# Mutating a nanobody against a KTSC domain

The target is a KTSC domain-containing protein from the Bacteroidota/Chlorobiota group.

Target sequence: MSKEVDSYKLGNIQVIISETDDPNKFNVDCNDGTYHSEFTVRKYEYENYKRHMNQKIKNGYKAQYEEESGDSDNA

Starting nanobody, numbered sequentially rather than by an antibody scheme: DVQLQESGGGLVQAGGSLRLSCAASGSIDLTYSSGWWRQAPGKEREFVARIINGDQTILADSVKGRFTISIDSAENTLALQMNRLKPEDTAVYYCFAYDGRRYWGQGTQVTVSS

Folding the sequences together gives this model.
Amino acid sequence: MSKEVDSYKLGNIQVIISETDDPNKFNVDCNDGTYHSEFTVRKYEYENYKRHMNQKIKNGYKAQYEEESGDSDNA
Amino acid sequence: DVQLQESGGGLVQAGGSLRLSCAASGSIDLTYSSGWWRQAPGKEREFVARIINGDQTILADSVKGRFTISIDSAENTLALQMNRLKPEDTAVYYCFAYDGRRYWGQGTQVTVSS
């Protein structure tokens, strides 16, 4: 199993940060009870720009819920 | 012509694997937002997986840990690797993409027998 580095809540989103096979990157695993979201970040970005990383997390969920509500495209 | 074309569907036993592909015409940019929805007979269409900006993935809870989504930029194709398939995964799988316009594929049938 990947080694967990950090775990926290961002509103209703559970965020888990863990090591990857790349020593310069972390994995970001998110779950809001409905959807799982995942991406990697560089360690310096997590360490120095965590607020921007957290905004990327929020933006991904926002985009998903917006697409879900308006994704029907009948021709 | 078809702007998104799915392939790779078929009949598979429970526990098996399939890899779906979605070939996009060269004018469609898969990297902004692309993914998969599915629809079983008598059910509403269900979200499966999506990739945003070529790197952030979103999966429905029911497929997390079993399905993996990826883009091959060189081939302009979106892939869905489906492992540990269950009968409940039986559905028509539709590729979608959004790059300022919304595109849908024709669908490919996946049937998982017990």

All structures and changes in binding described here come from computation, not measurement.

## The strand and the helix

What does T57N/Y98R do to the starting design? In the nanobody's CDR2, T57 hydrogen-bonds with target strand residues S37 and E38, while Y98 in CDR3 has no lasting contact. The candidate ranks higher and becomes the parent, the design on which further mutations are made. N57 keeps the backbone pairing with target E38 and rests against that residue, and R98 forms a salt bridge with E67 on the target helix. A positive charge plausibly suits this acidic stretch, though either mutation could be responsible.

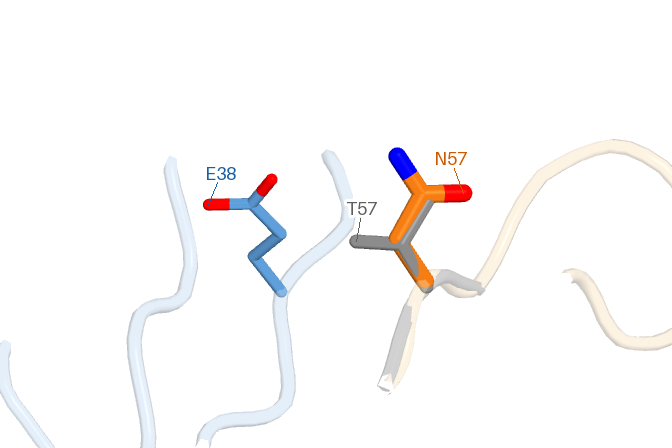
T57N beside target E38, with the old side chain in gray, the new one in orange and target residues in blue. Each close-up shows one of several predicted models, with close polar atoms joined by dashes; the text goes by what most predictions agree on, which may be fewer bonds.

How does I58F fare? The nanobody's I58, in CDR2, lies between strand and helix, against target Y35, G60 and Q64. This candidate ranks lower than the parent. The ring reaches target S37, G60, Y61 and Q64, but the neighboring Q56 loses its hydrogen bond to target S37 even as N57 gains one. The extra bulk may unsettle this version of the loop.

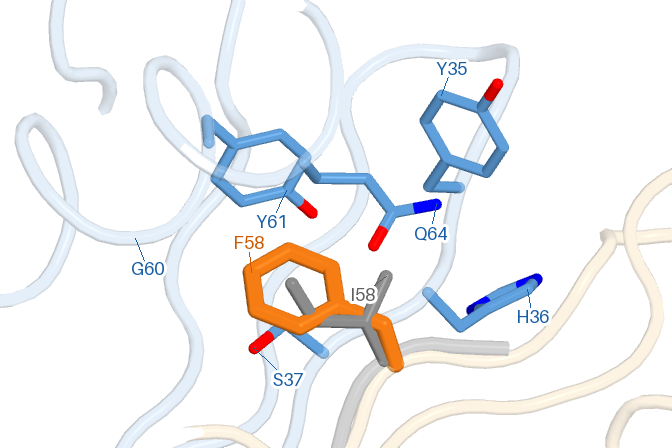
I58F among target Y35, S37, G60, Y61 and Q64.

What about Q56W? The parent's Q56, also in CDR2, hydrogen-bonds to target S37 and touches target F39 and K56. The mutation is predicted to be severely damaging. No reliable binding arrangement emerges, so there are no contacts to explain the drop.

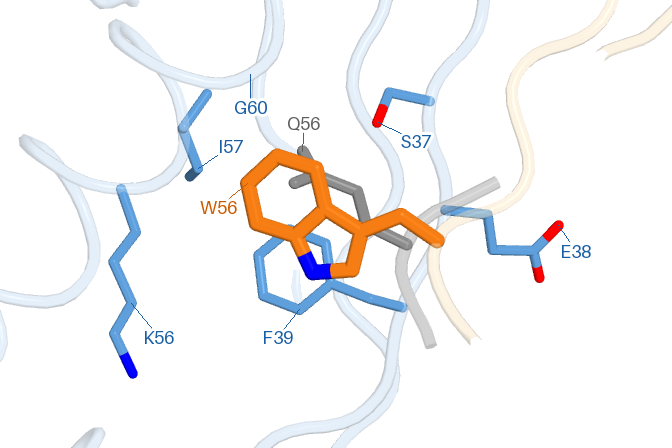
Q56W near target S37, F39, K56 and G60.

## CDR2 around target F39 and G60

What happens with Q56W/N57T/I58F? This replaces the parent's contacts with target S37, F39 and K56 at position 56, and with target Y35, G60 and Q64 at 58, while restoring threonine opposite target E38. The combination ranks better, and it is the new parent. W56 hydrogen-bonds to target S37 and covers target F39, K56 and G60. T57 binds the strand through its backbone, and F58 meets target S37, G60, Y61 and Q64.

Glycine has no side chain, so target G60 may leave room for both rings to lie close to the helix. Each aromatic mutation ranks worse alone, which suggests that they depend on each other, on T57, or on both.

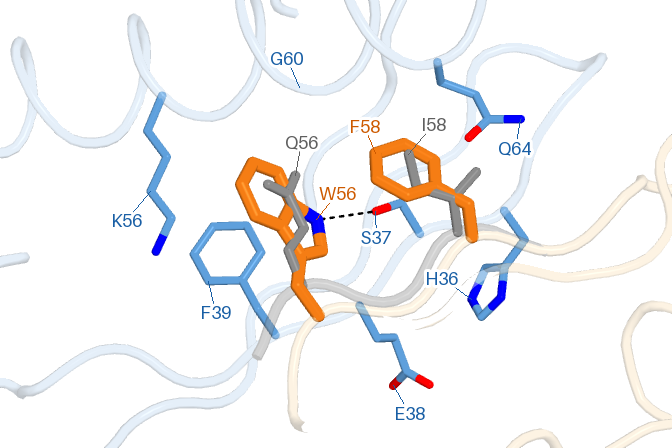
Q56W and I58F around target S37, F39, K56, G60 and Q64.

Where does W56N/F58Q/R102K land? It swaps both rings around target G60 for amides and changes the CDR3 arginine that forms a salt bridge with target E67. The candidate ranks far lower, and the model cannot place it with confidence. Losing so much nonpolar surface is a likely cause, but the three mutations cannot be separated.

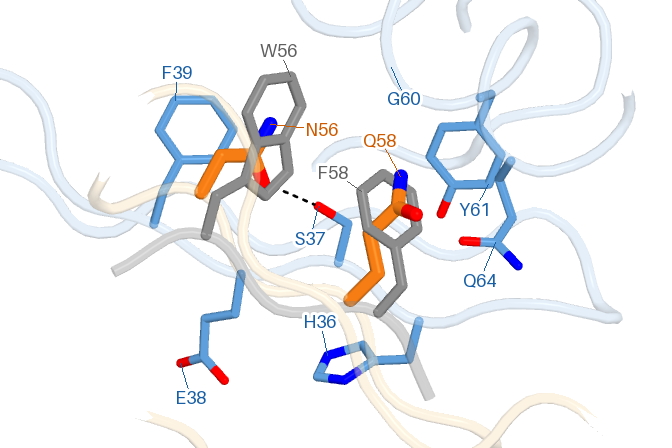
F58Q and W56N near target S37, F39, G60, Y61 and Q64.

And F58L/L59S? The parent's F58 touches target S37, G60, Y61 and Q64, and its L59 pairs backbone to backbone with target H36. The pair is predicted to be strongly damaging. S59 preserves that pairing, while L58 touches target Y35, S37 and Q64 but no longer G60 or Y61. Leucine may fill the space less well beside W56, although serine could contribute to the loss.

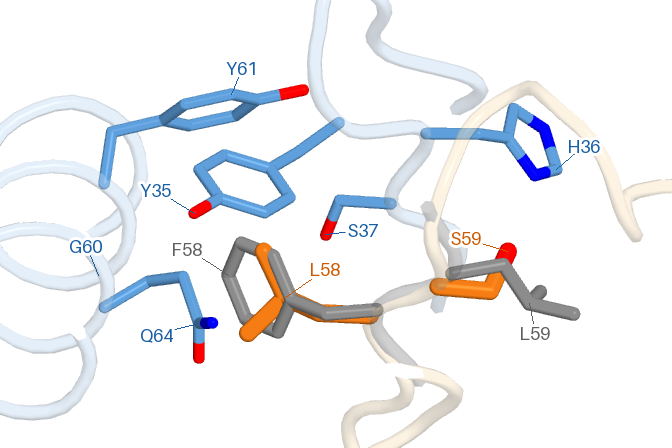
F58L and L59S beside target Y35, H36, S37 and Q64.

How does F58L behave alone? Here only the ring against target G60 and Y61 changes, and the nanobody keeps L59. Again the result ranks much worse, this time without a dependable model of the complex. Leucine is enough to cause a large drop, so being hydrophobic appears insufficient at this position.

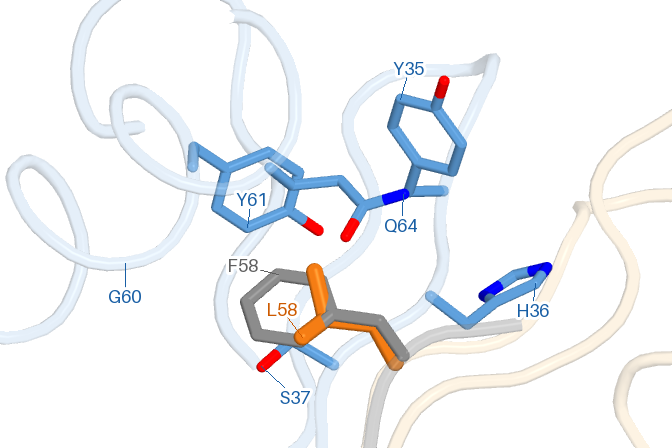
F58L near target S37, G60, Y61 and Q64.

What is the effect of R50E/F58M/R98Y? In the parent, R50 of CDR2 hydrogen-bonds to target Q64, F58 sits between strand and helix, and R98 pairs with target E67. The candidate falls far down the ranking, and its placement is uncertain. It removes two positive charges and adds a negative one near an acidic helix, which could cause repulsion, but it also loses the ring.

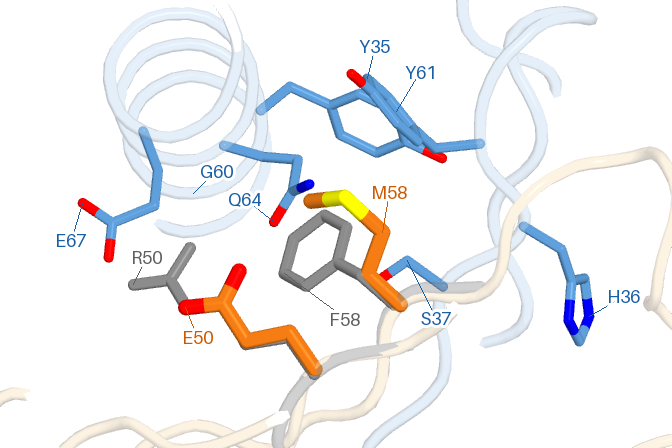
F58M and R50E, laid onto the parent's pose, near target G60, Y61, Q64 and E67.

What does F58G do? It removes the side chain that meets target S37, G60, Y61 and Q64. The prediction is that this is highly damaging. G58 only grazes target H36 and Q64, and the nanobody shifts. Its S33 now reaches target E67 and its R50 target D71, but framework residues W37 and F47 lose their contacts with target E68 and Q64, respectively. The ring seems to help seat the whole nanobody.

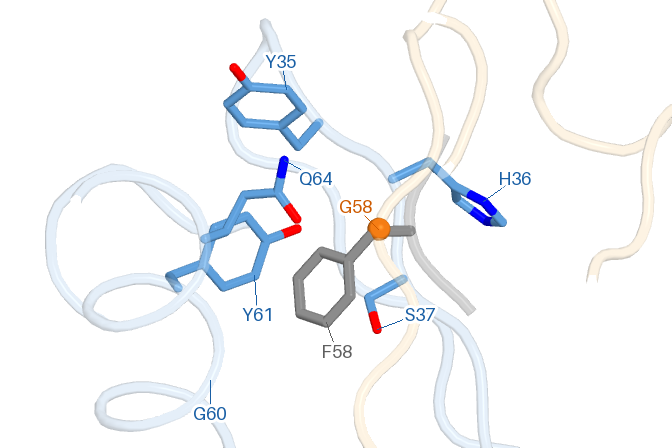
F58G near target H36, G60, Y61 and Q64.

## The helix at target Q64 and E67

How does R50K compare? The parent's R50 hydrogen-bonds to target Q64. Lysine is predicted to be advantageous and is carried forward. K50 keeps that bond and forms a salt bridge with target E67, while R98 loses its own. The nanobody's F47 also gains a backbone hydrogen bond to target E68, and its D55 settles against target F39. The smaller charged tip of lysine may fit more easily between target Q64 and E67.

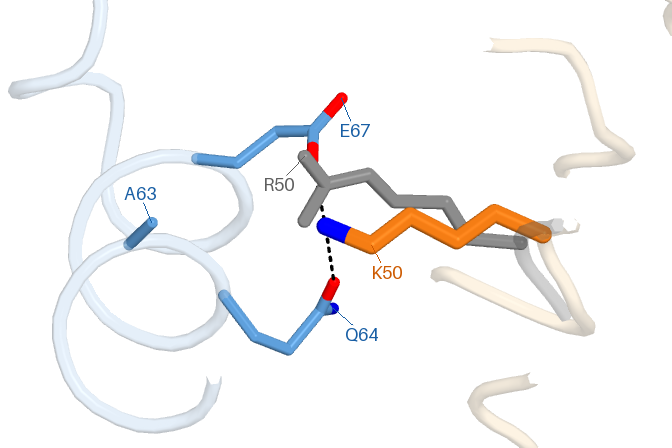
R50K beside target A63, Q64 and E67.

What follows from K50R/F58Y/L59P? It alters the lysine bound to target Q64 and E67, the ring against target G60 and Y61, and the leucine paired with target H36. This candidate ranks far below the parent and yields no trustworthy complex. Proline lacks a backbone NH and could disrupt strand pairing, and tyrosine's hydroxyl may crowd the site, but neither is tested alone.

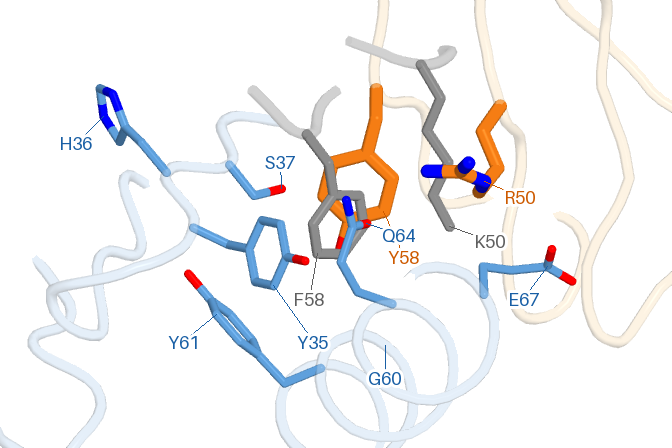
F58Y and K50R near target G60, Y61, Q64 and E67.

And K50R/W56M/T57K? The parent's K50 binds target Q64 and E67, W56 meets target S37, F39, K56 and G60, and T57 follows the strand. The set is predicted to be very damaging. K57 maintains the backbone bonds, but M56 retains only target F39 and G60. R50 still binds target Q64 and adds a bond to the backbone of target A63, yet makes no salt bridge with E67. Reversing R50K probably costs something, and a flexible methionine may be a poor substitute for the broad indole ring.

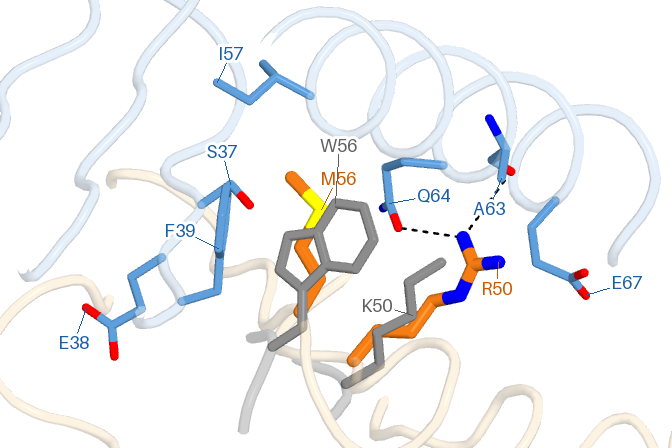
W56M and K50R near target S37, F39, A63, Q64 and E67.

Does R98K change anything? In this parent, R98 only brushes target S72. The mutation is predicted to be tolerated, ranking about level, so the parent stays. K98 finds no persistent partner, consistent with a peripheral position where either positive side chain will do.

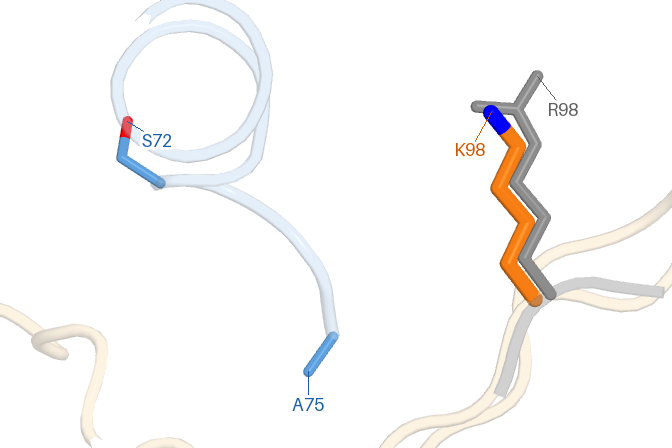
R98K near target S72 and A75.

## CDR2 along the target strand

What comes of K50N/F58Q/L59N? Amides replace the nanobody residues that bind target Q64 and E67, lie against target G60 and Y61, and pair with target H36. The candidate ranks much lower, with no convincing docked structure. Losing a charge and a ring together could explain this, though the share of each mutation is unknown.

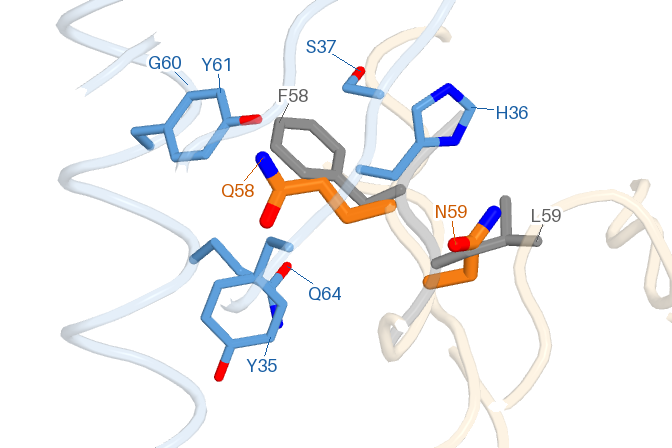
F58Q and L59N near target H36, S37, G60, Y61 and Q64.

What about F58N by itself? The outgoing ring touches target S37, G60, Y61 and Q64. Asparagine ranks far worse and leaves the binding arrangement unresolved. A short polar side chain probably cannot cover the same surface.

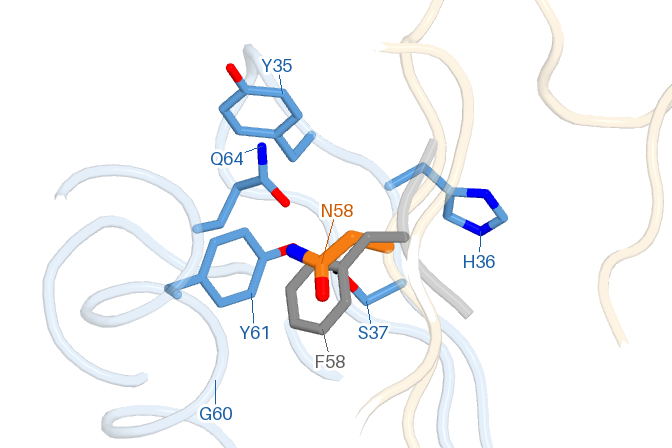
F58N near target S37, G60, Y61 and Q64.

How does D55F fare? The parent's D55, in CDR2, touches target F39 and hydrogen-bonds to target T40, including its backbone. The mutation is predicted to be damaging and is not kept. F55 still touches target F39 but cannot make the side-chain hydrogen bonds of aspartate, which likely matter more here than an added ring.

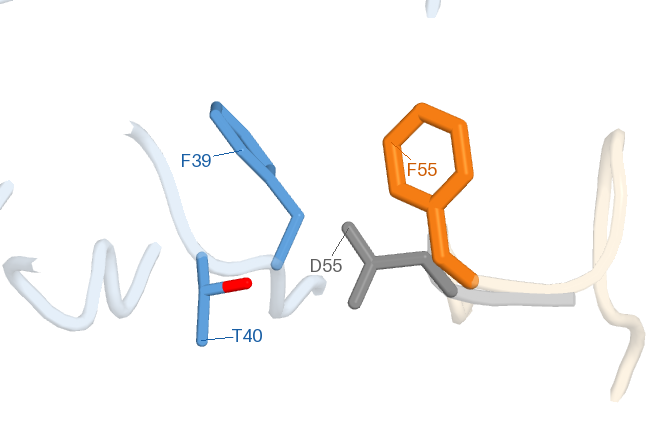
D55F beside target F39 and T40.

## The whole interface

The best design carries R50K/Q56W/I58F/Y98R, with position 57 back at threonine. It ranks far higher than the start, and its interface is predicted with confidence.

Final sequence: DVQLQESGGGLVQAGGSLRLSCAASGSIDLTYSSGWWRQAPGKEREFVAKIINGDWTFLADSVKGRFTISIDSAENTLALQMNRLKPEDTAVYYCFARDGRRYWGQGTQVTVSS

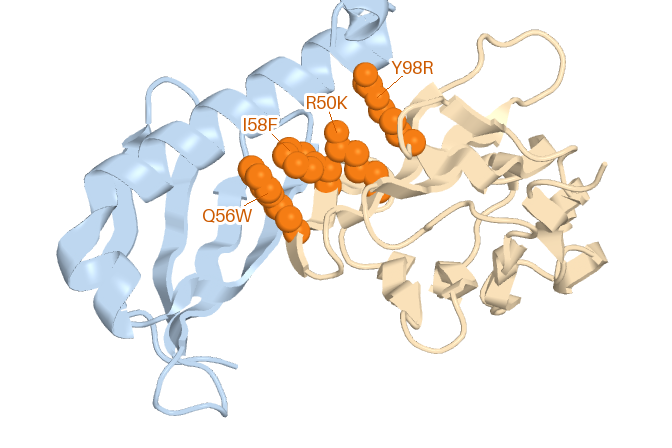
The final complex, with the target in pale blue, the nanobody in pale orange and side chains that differ from the start as orange spheres.

The predictions favor a CDR2 that pairs with the target strand and lays two rings against the helix. The nanobody's T57, L59 and framework D61 make backbone bonds to target E38, H36 and T34, respectively. Its W56 and F58 flank target G60, and they are favored as a set with T57 rather than singly. Once that set is in place, every candidate that replaces either ring ranks far lower.

Around this core, the predictions favor lysine at nanobody position 50 for target Q64 and E67, and aspartate over phenylalanine at 55 for target T40. Framework W37 and F47 rest on the helix at target E68, though neither is varied, and position 98 accepts arginine or lysine. The clearest thing to avoid is a smaller or polar replacement for F58. An acid at 50 and a proline at 59 also look risky, but both appear only alongside other mutations.